# A helical minibinder against a Brassicaceae ADP-ribosyl cyclase

## The starting design

The starting design is an 87-residue minibinder that lays two helices against an ADP-ribosyl cyclase/cyclic ADP-ribose hydrolase from Brassicaceae. Every structure is predicted, and every statement about binding is inferred from those structures without any measurement.

Target: MEIPYSVFLSFNKEDTGRTFVSHLCRWLDKRRIRTYLDEDQQARDGRRPSKVAMAIYQVDVIVVVISENYASSVRCLNVLAEIVEHSLFRRDPKTISTVFYEVDPGDLTRSNGKFVDDLRRHEERETPENVTRWRSALEHVDRKADPRFCSRNR

Starting binder: EEEEELEEEERELEREFNRRLDQVMDHEWEILMNIYKRNGGNPDGREEMLFEIIFYMFKYYQILYREYERELERFRRRYRRRRRRRR

In silico complex, binder last:
């Protein structure tokens, strides 16, 4: 094993940090698969190359765990936007595995849903440019949803 | 005491859940790693192998965690009944 396998994880710590993501990280660590967590990589002002952008470039796979409160976190939304922009700007982007943990595809863009409500709440404190960026990122991952990664697809 | 016994029993249930999850995931890892090595271990295979690992973790976690939660709830109900009877 000359080059370690590597994964970047984006998740809401309160929703999944003690359940799914915790168990995923434990097993990856046991197999000596390097994990990059978004909480350790966050850029402060966005005018510099962020540690998130650098980590995304280095990893083998990007994993986004979308959960009920993911979009209530500006930190999560900023990371998601960087991930999606990486995908859009590069024609050979890293594989993104989006897990819909107890959330259905379609919920991210549903007009009276929690995710849209969270974005509307952010409009009070955040620039319109940021909210548009976050909305576009959520729409992107929703469009790319894979039924194999949806816990409520029934 | 009783609280310590409860906490230890719950830890044992969690250890069993982790053991079961590790068993299935280690099995899938070995299969995928053998395929990857036979195909020359190229960079494209790394992404595919890890993609499959995330899929299997999500799949098995949901199955095994549901079982673990049911076992934990059954244990907690029995513990509460015993505590009432001994008072």
């Amino acid at each position: 094993m000359e080059i370690p396998y590597s994964v970047f994880l984006s998740f809401n710590k309160e929703d999944t940090g003690r359940t799914f993501v915790s168990h995923l990280c434990r097993w990856l660590d046991k197999r000596r698969i390097r994990t990059y967590l978004d909480e350790d990589q966050q850029a402060r002002d966005g005018r510099r190359p962020s540690k998130v952008a650098m980590a995304i470039y280095q990893v083998d796979v990007i994993v986004v765990v979308i959960s009920e409160n993911y979009a209530s976190s500006v930190r999560c939304l900023n990371v998601l936007a960087e991930i999606v922009e990486h995908s859009l700007f590069r024609r050979d982007p890293k594989t993104i595995s989006t897990v819909f943990y107890e959330v259905d595809p379609g919920d991210l863009t549903r007009s009276n849903g929690k995710f849209v409500d969270d974005l509307r709440r952010h409009e009070e404190r955040e620039t319109p440019e940021n909210v548009t960026r976050w909305r576009s990122a959520l729409e992107h991952v929703d469009r790319k949803a894979d039924p194999r990664f949806c816990s409520r697809n029934r | 005491e009783e609280e310590e016994e409860l906490e230890e029993e719950e830890r044992e249930l969690e250890r069993e859940f982790n053991r079961r999850l590790d068993q299935v995931m280690d099995h899938e890892w070995e299969i995928l790693m053998n395929i990857y090595k036979r195909n020359g271990g190229n960079p494209d295979g790394r992404e595919e192998m890890l993609f499959e690992i995330i899929f299997y973790m999500f799949k098995y976690y949901q199955i095994l965690y549901r079982e673990y939660e049911r076992e934990l709830e059954r244990f907690r109900r029995r513990y509460r009944r015993r505590r009432r009877r001994r008072r």

The binder's first helix follows the target helix carrying His23, Arg26, Trp27, Lys30 and Arg31. Its second runs from target Tyr5 and Asp60 across a hydrophobic patch that includes Phe20, Leu24, Val63 and Phe149. Each variant makes several swaps in the working design, the best binder so far, which initially is the starting design.

## The second helix and the hydrophobic patch

The first variant is Glu14Leu + Glu47Arg + Leu50Ile. Binder Glu14 grazes target His23, Glu47 hydrogen-bonds to target Thr95, and Leu50 rests on target Tyr5, Asp60 and Val61. Predicted binding is essentially unchanged, so the working design stays. Leu14 finds no steady partner, Arg47 meets target Asp60, and Ile50 keeps only target Val61. Small benefits and costs may cancel.

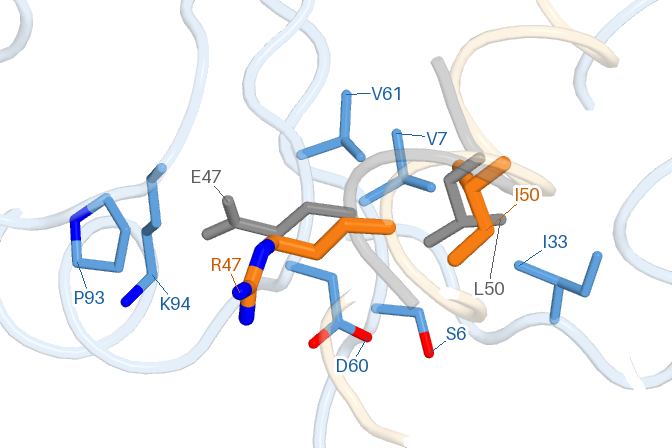
Leu50Ile and Glu47Arg near target Asp60 and Val61, with old side chains gray, new ones orange and target residues blue. In every panel, a dashed line is a polar contact in that particular model; the description keeps to bonds found in a majority of the models.

Glu14Phe + Leu50Ser + Phe51Met + Met57Ile revisits two of those positions, and also replaces Phe51, on target Arg148 and Phe149, and Met57, on target Phe20, Leu24 and Trp27. A large predicted loss follows. Phe14 reaches target His23, but Ser50 retains only target Tyr5, Met51 shifts to target Thr95, and Ile57 misses target Phe20. Thinner hydrophobic coverage is a likely cause.

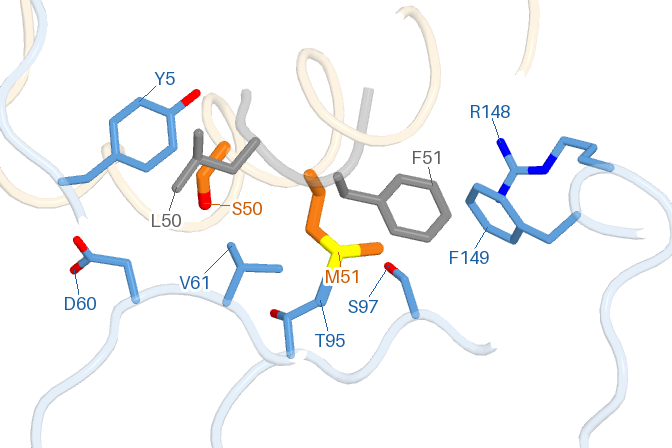
Phe51Met and Leu50Ser with target Tyr5, Val61, Thr95 and Phe149.

In Asn18Leu + Glu47Arg + Phe51Thr + Ile54Met, the newly varied residues are Asn18, which hydrogen-bonds to target Arg26, and Ile54, which sits on target Leu24, Val63 and Phe149. This is a predicted gain and becomes the working design. Leu18 lies against target His23 and Arg26, Arg47 meets target Asp60 and Val61, and Thr51 makes only glancing contact. Met54 keeps its predecessor's partners, and its flexible chain may fit them better, though no swap can be credited alone.

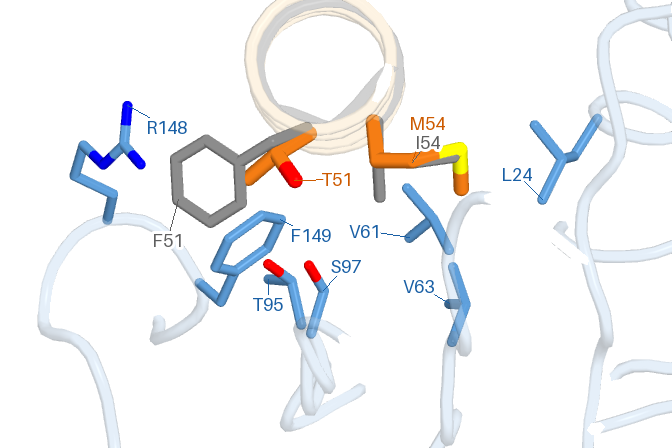
Ile54Met and Phe51Thr with target Leu24, Val63 and Phe149.

## The charged edge and the interface rim

Asp26Glu + Glu30Ala + Phe55Val + Tyr61Asn involves both helices. Binder Asp26 pairs with target Lys30 and Arg31 and hydrogen-bonds to Trp27, while Glu30 now only brushes target Arg31. Phe55 covers target Arg148 and Phe149, and Tyr61 packs against target Phe20, His23 and Tyr101, hydrogen-bonding to His23 and the Phe20 backbone. The prediction hardly moves, and the variant is set aside. Ala30 has no steady contact, but Glu26 keeps its bonds to target Trp27 and Arg31, Val55 keeps the same partners, and Asn61 still bonds to target His23. Much of the original chemistry apparently survives.

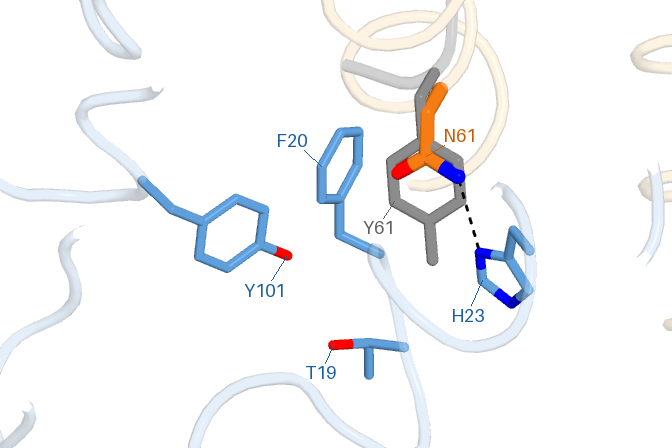
Tyr61Asn with target Thr19, Phe20, His23 and Tyr101.

Phe17Leu + Asp26Phe + Trp29Val + Arg46Leu comes next. Phe17 touches target His23, and Trp29 spans target Tyr5, Trp27, Arg31 and Ile33. Arg46 forms a salt bridge with target Asp60 and hydrogen-bonds to the backbone of target Ile3 and Pro4. The result is a large predicted loss. Leu17 holds its contact, but Phe26 has no steady partner, Val29 reaches only target Trp27, and Leu46 only target Tyr5. Losing charge pairs and aromatic bulk together probably accounts for it.

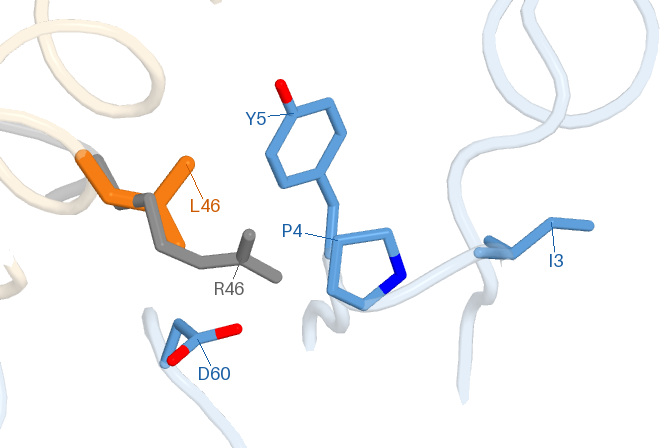
Arg46Leu with target Ile3, Pro4, Tyr5 and Asp60.

Phe17Val + Leu18Met + Asp22Gly + Asp26Gln is confined to the first helix, where Asp22 forms salt bridges with target Arg26 and Lys30. It brings a large predicted loss. Val17 leaves target His23, Met18 leaves target Arg26, Gly22 only skims target Trp27, and Gln26 offers just a hydrogen bond to target Arg31. The target's basic edge loses its acidic partners, and glycine may also destabilize the helix.

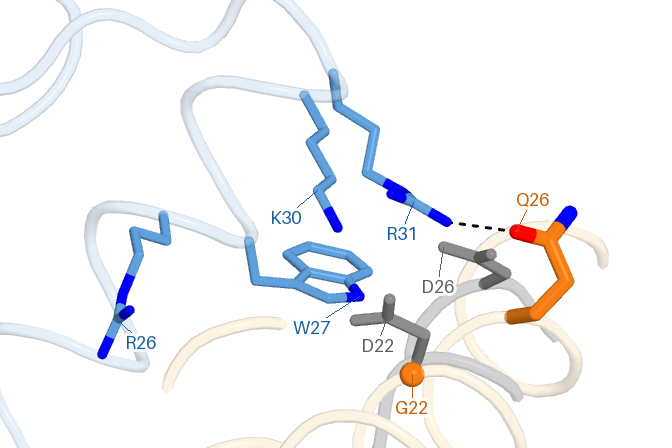
Asp26Gln and Asp22Gly with target Arg26, Trp27, Lys30 and Arg31.

Asp22Glu + Arg47Lys + Phe55Pro + Tyr61Trp alters the partner of target Arg26 and Lys30, along with second-helix residues on target Asp60, Phe149 and Phe20. The outcome is a predicted loss. Glu22 pairs only with target Lys30, Lys47 keeps only target Asp60, and Trp61 loses the bond to the target Phe20 backbone. Pro55 preserves its contacts, but proline lacks the backbone NH that a helix needs and is a plausible culprit.

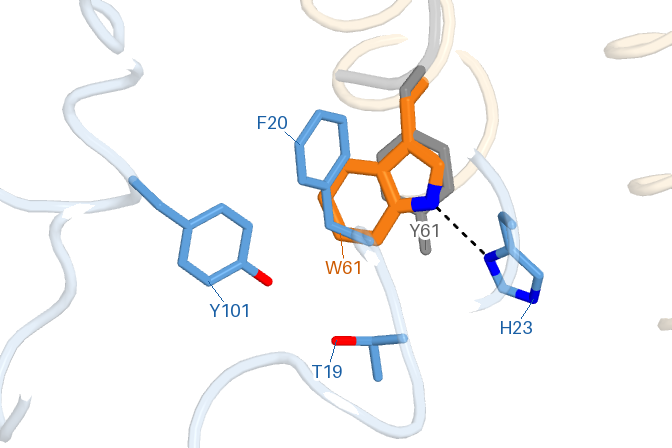
Tyr61Trp with target Thr19, Phe20, His23 and Tyr101.

## The center of the interface

Ile53Phe + Met54Leu + Phe58Leu replaces Ile53 on target Trp27, Met54 on target Leu24, Val63 and Phe149, and Phe58 among target Phe20, Val99, Phe149 and Cys150. It gives a predicted loss. Phe53 adds target Leu24 and Leu28, Leu54 trades target Leu24 for Val99, and Leu58 keeps its neighbors. Binder Met57 loses target Phe20 and binder Asp26 its bond to target Trp27, so the repacking may disturb nearby contacts.

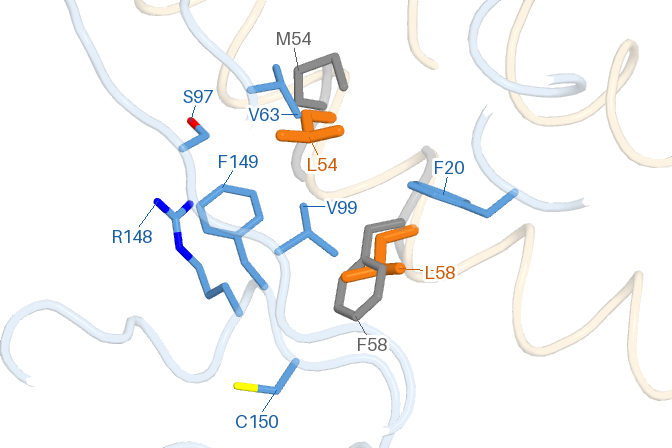
Phe58Leu and Met54Leu with target Phe20, Val63, Val99 and Phe149.

Phe58Trp + Tyr61Met + Gln62Thr changes the residues around target Phe20, together with Gln62, which hydrogen-bonds to target Ser151. A predicted loss results. Trp58 keeps the old partners and adds target Ser151, but Met61 makes none of the tyrosine's hydrogen bonds and Thr62 has no steady contact. The missing polar bonds or the larger ring could be responsible.

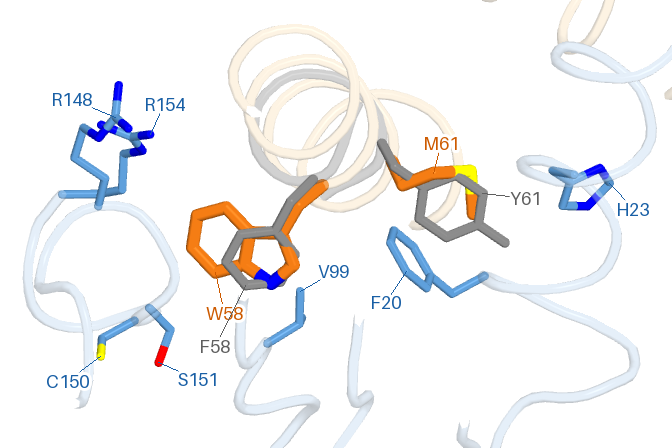
Phe58Trp and Tyr61Met with target Phe20, His23, Val99 and Cys150.

Asp26Trp + Arg46His + Phe55Asp + Met57Arg replaces the partners of target Arg31 and Asp60, and residues on target Phe149 and Leu24. The predicted loss is large, and the binder settles in a different pose. Trp26 lies on target Trp27 and Arg31, Asp55 bonds to target Ser97, and neither His46 nor Arg57 has a steady partner. Burying charges against the hydrophobic patch is probably too costly.

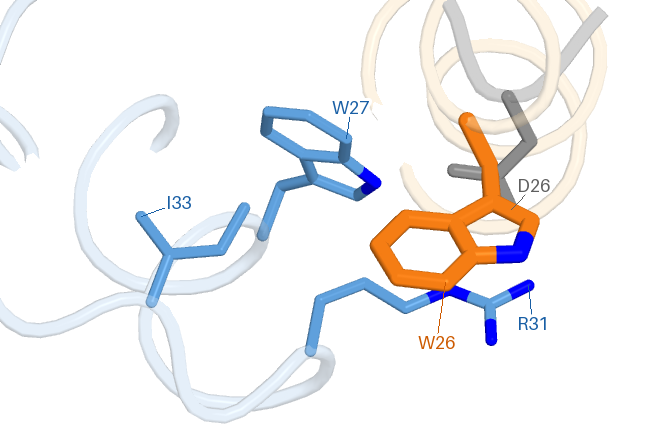
Asp26Trp with target Trp27, Arg31 and Ile33, the old binder laid onto the new pose.

Trp29Phe + Phe55Ala + Met57Phe changes residues on target Tyr5, Trp27, Arg31 and Ile33, on Arg148 and Phe149, and on Phe20, Leu24 and Trp27, respectively. It yields a predicted gain and is carried forward as the working design. Phe29 retains target Trp27 and Arg31, and Ala55 keeps its partners despite its size. Phe57 adds target His23 to the methionine's contacts. Its ring may suit these aromatic surroundings, although the swaps are not tested separately.

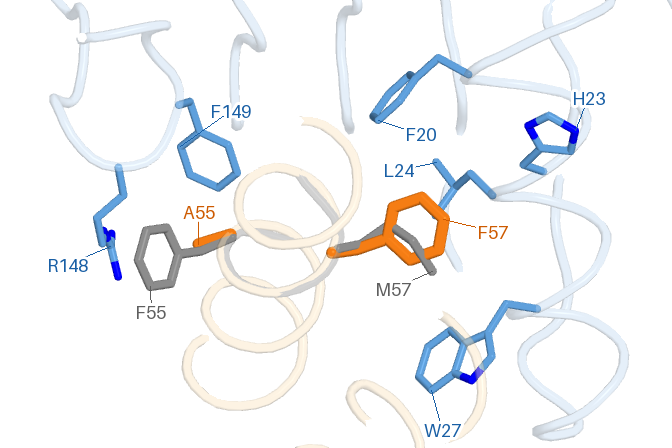
Met57Phe and Phe55Ala with target Phe20, His23, Trp27 and Phe149.

Asp22Leu + Phe29Met + Phe57Ile + Phe58Leu replaces the partner of target Arg26 and Lys30 and the rings against target Trp27 and Phe20. The predicted loss is large. Leu22 and Met29 touch only target Trp27, Ile57 loses target Phe20 and His23, and Leu58 exchanges target Cys150 for Ser151. Isoleucine at 57 again misses target Phe20, though the lost salt bridges may matter as much.

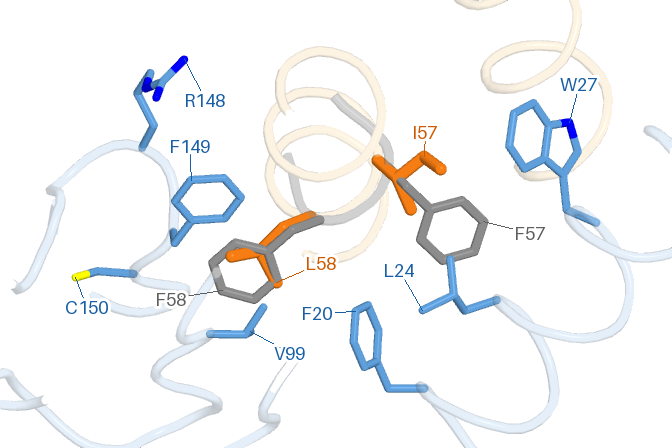
Phe58Leu and Phe57Ile with target Phe20, Leu24, Trp27 and Phe149.

## The flanks of the interface

Asp22Glu + Arg46Phe + Tyr61His alters the links to target Arg26 and Lys30, to target Asp60 and the N-terminal backbone, and to target Phe20 and His23. Predicted binding stays about level, and the working design stands. Glu22 pairs with target Lys30, Phe46 rests on target Asp60, and His61 keeps a hydrogen bond to target His23. The polar bonds of Arg46 thus appear dispensable here.

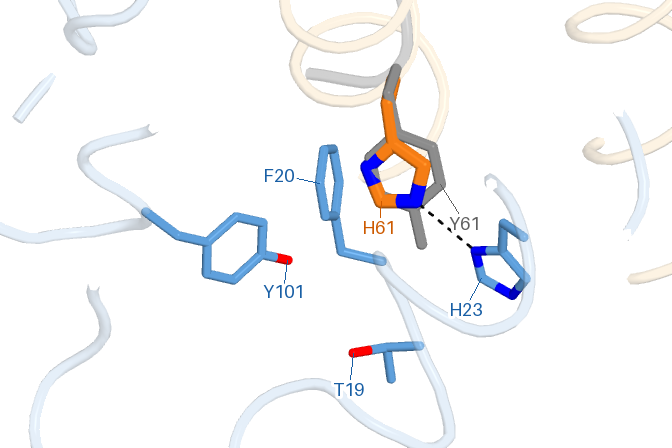
Tyr61His with target Thr19, Phe20, His23 and Tyr101.

Phe29Tyr + Arg46Phe + Tyr61His repeats two of those swaps and adds a hydroxyl to the ring on target Trp27 and Arg31. There is no appreciable predicted change, and the variant is not kept. Tyr29 holds both partners, while Phe46 and His61 behave as before. Several binder residues leave target Tyr5, which suggests that this contact is secondary.

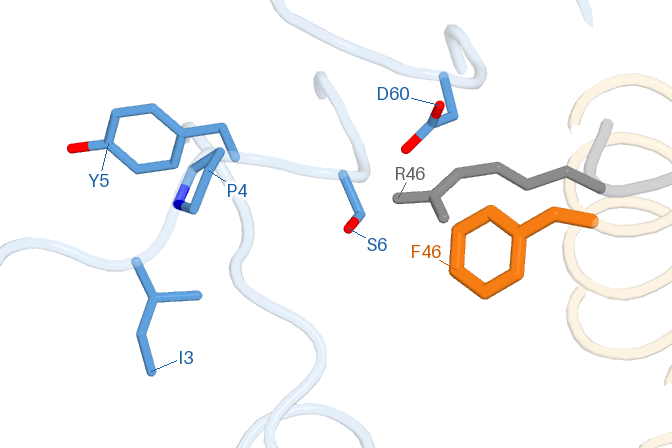
Arg46Phe with target Ile3, Pro4, Tyr5 and Asp60.

Asp26Ala + Glu30Pro + Tyr65Phe replaces the acid bound to target Trp27, Lys30 and Arg31, plus residues that lightly touch target Arg31 and target Thr19 and His23. This produces a predicted loss. Phe65 settles on target Thr19, but Ala26 and Pro30 have no steady contacts. Binder Asp22 gives up its usual partners for target Trp27 and Arg31, perhaps only partly filling the vacancy, and proline may distort the helix.

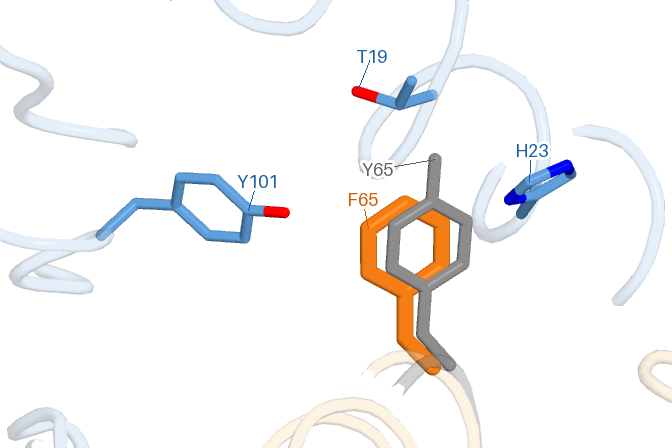
Tyr65Phe with target Thr19, His23 and Tyr101.

Phe29Gln + Tyr36Phe + Arg47Val + Phe57Met changes two rings beside target Trp27, along with Tyr36 on target Tyr5 and Arg47, now paired with target Asp92. A large predicted loss follows. Gln29 scarcely reaches target Arg31, Phe36 loses its contact, Val47 lies on target Val61 and Thr95, and Met57 loses target His23. Binder Asp26 also loses its polar bonds, so the first helix may be poorly seated.

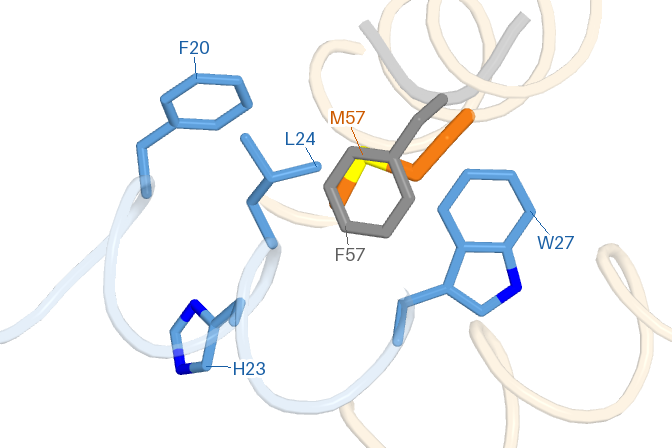
Phe57Met with target Phe20, His23, Leu24 and Trp27.

## What the target favors

The best design overall carries Asn18Leu + Trp29Phe + Glu47Arg + Phe51Thr + Ile54Met + Phe55Ala + Met57Phe. It is a predicted gain over the start, with a confidently modelled interface.

Final binder: EEEEELEEEERELEREFLRRLDQVMDHEFEILMNIYKRNGGNPDGRREMLTEIMAYFFKYYQILYREYERELERFRRRYRRRRRRRR

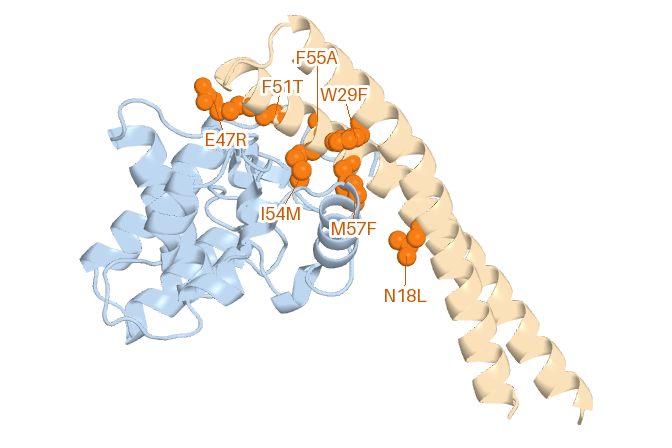
The final complex, with the target pale blue, the binder pale orange and side chains that differ from the start as orange spheres.

Because swaps come in groups, these preferences are inferences. The predictions favor a hydrophobic core on the binder's second helix, with Leu50, Met54, Phe57 and Phe58 covering target Val61, Val63, Leu24, Phe20 and Phe149. Small uncharged residues suffice at binder positions 51 and 55. On the first helix, they favor acids at 22 and 26 facing target Arg26, Lys30 and Arg31, and an aromatic ring at 29 against target Trp27 and Arg31.

The flanks are more permissive. Binder position 61 accepts Tyr, His or Asn, each bonding to target His23, and position 46 accepts Arg or Phe beside target Asp60. Leu18 and Arg47 belong to the best design, though their individual value is unresolved. The predictions argue against removing the acids at 22 and 26, losing the ring at 29, replacing Phe58, putting isoleucine at 57, placing charges at 55 and 57, and introducing proline or glycine into the helices.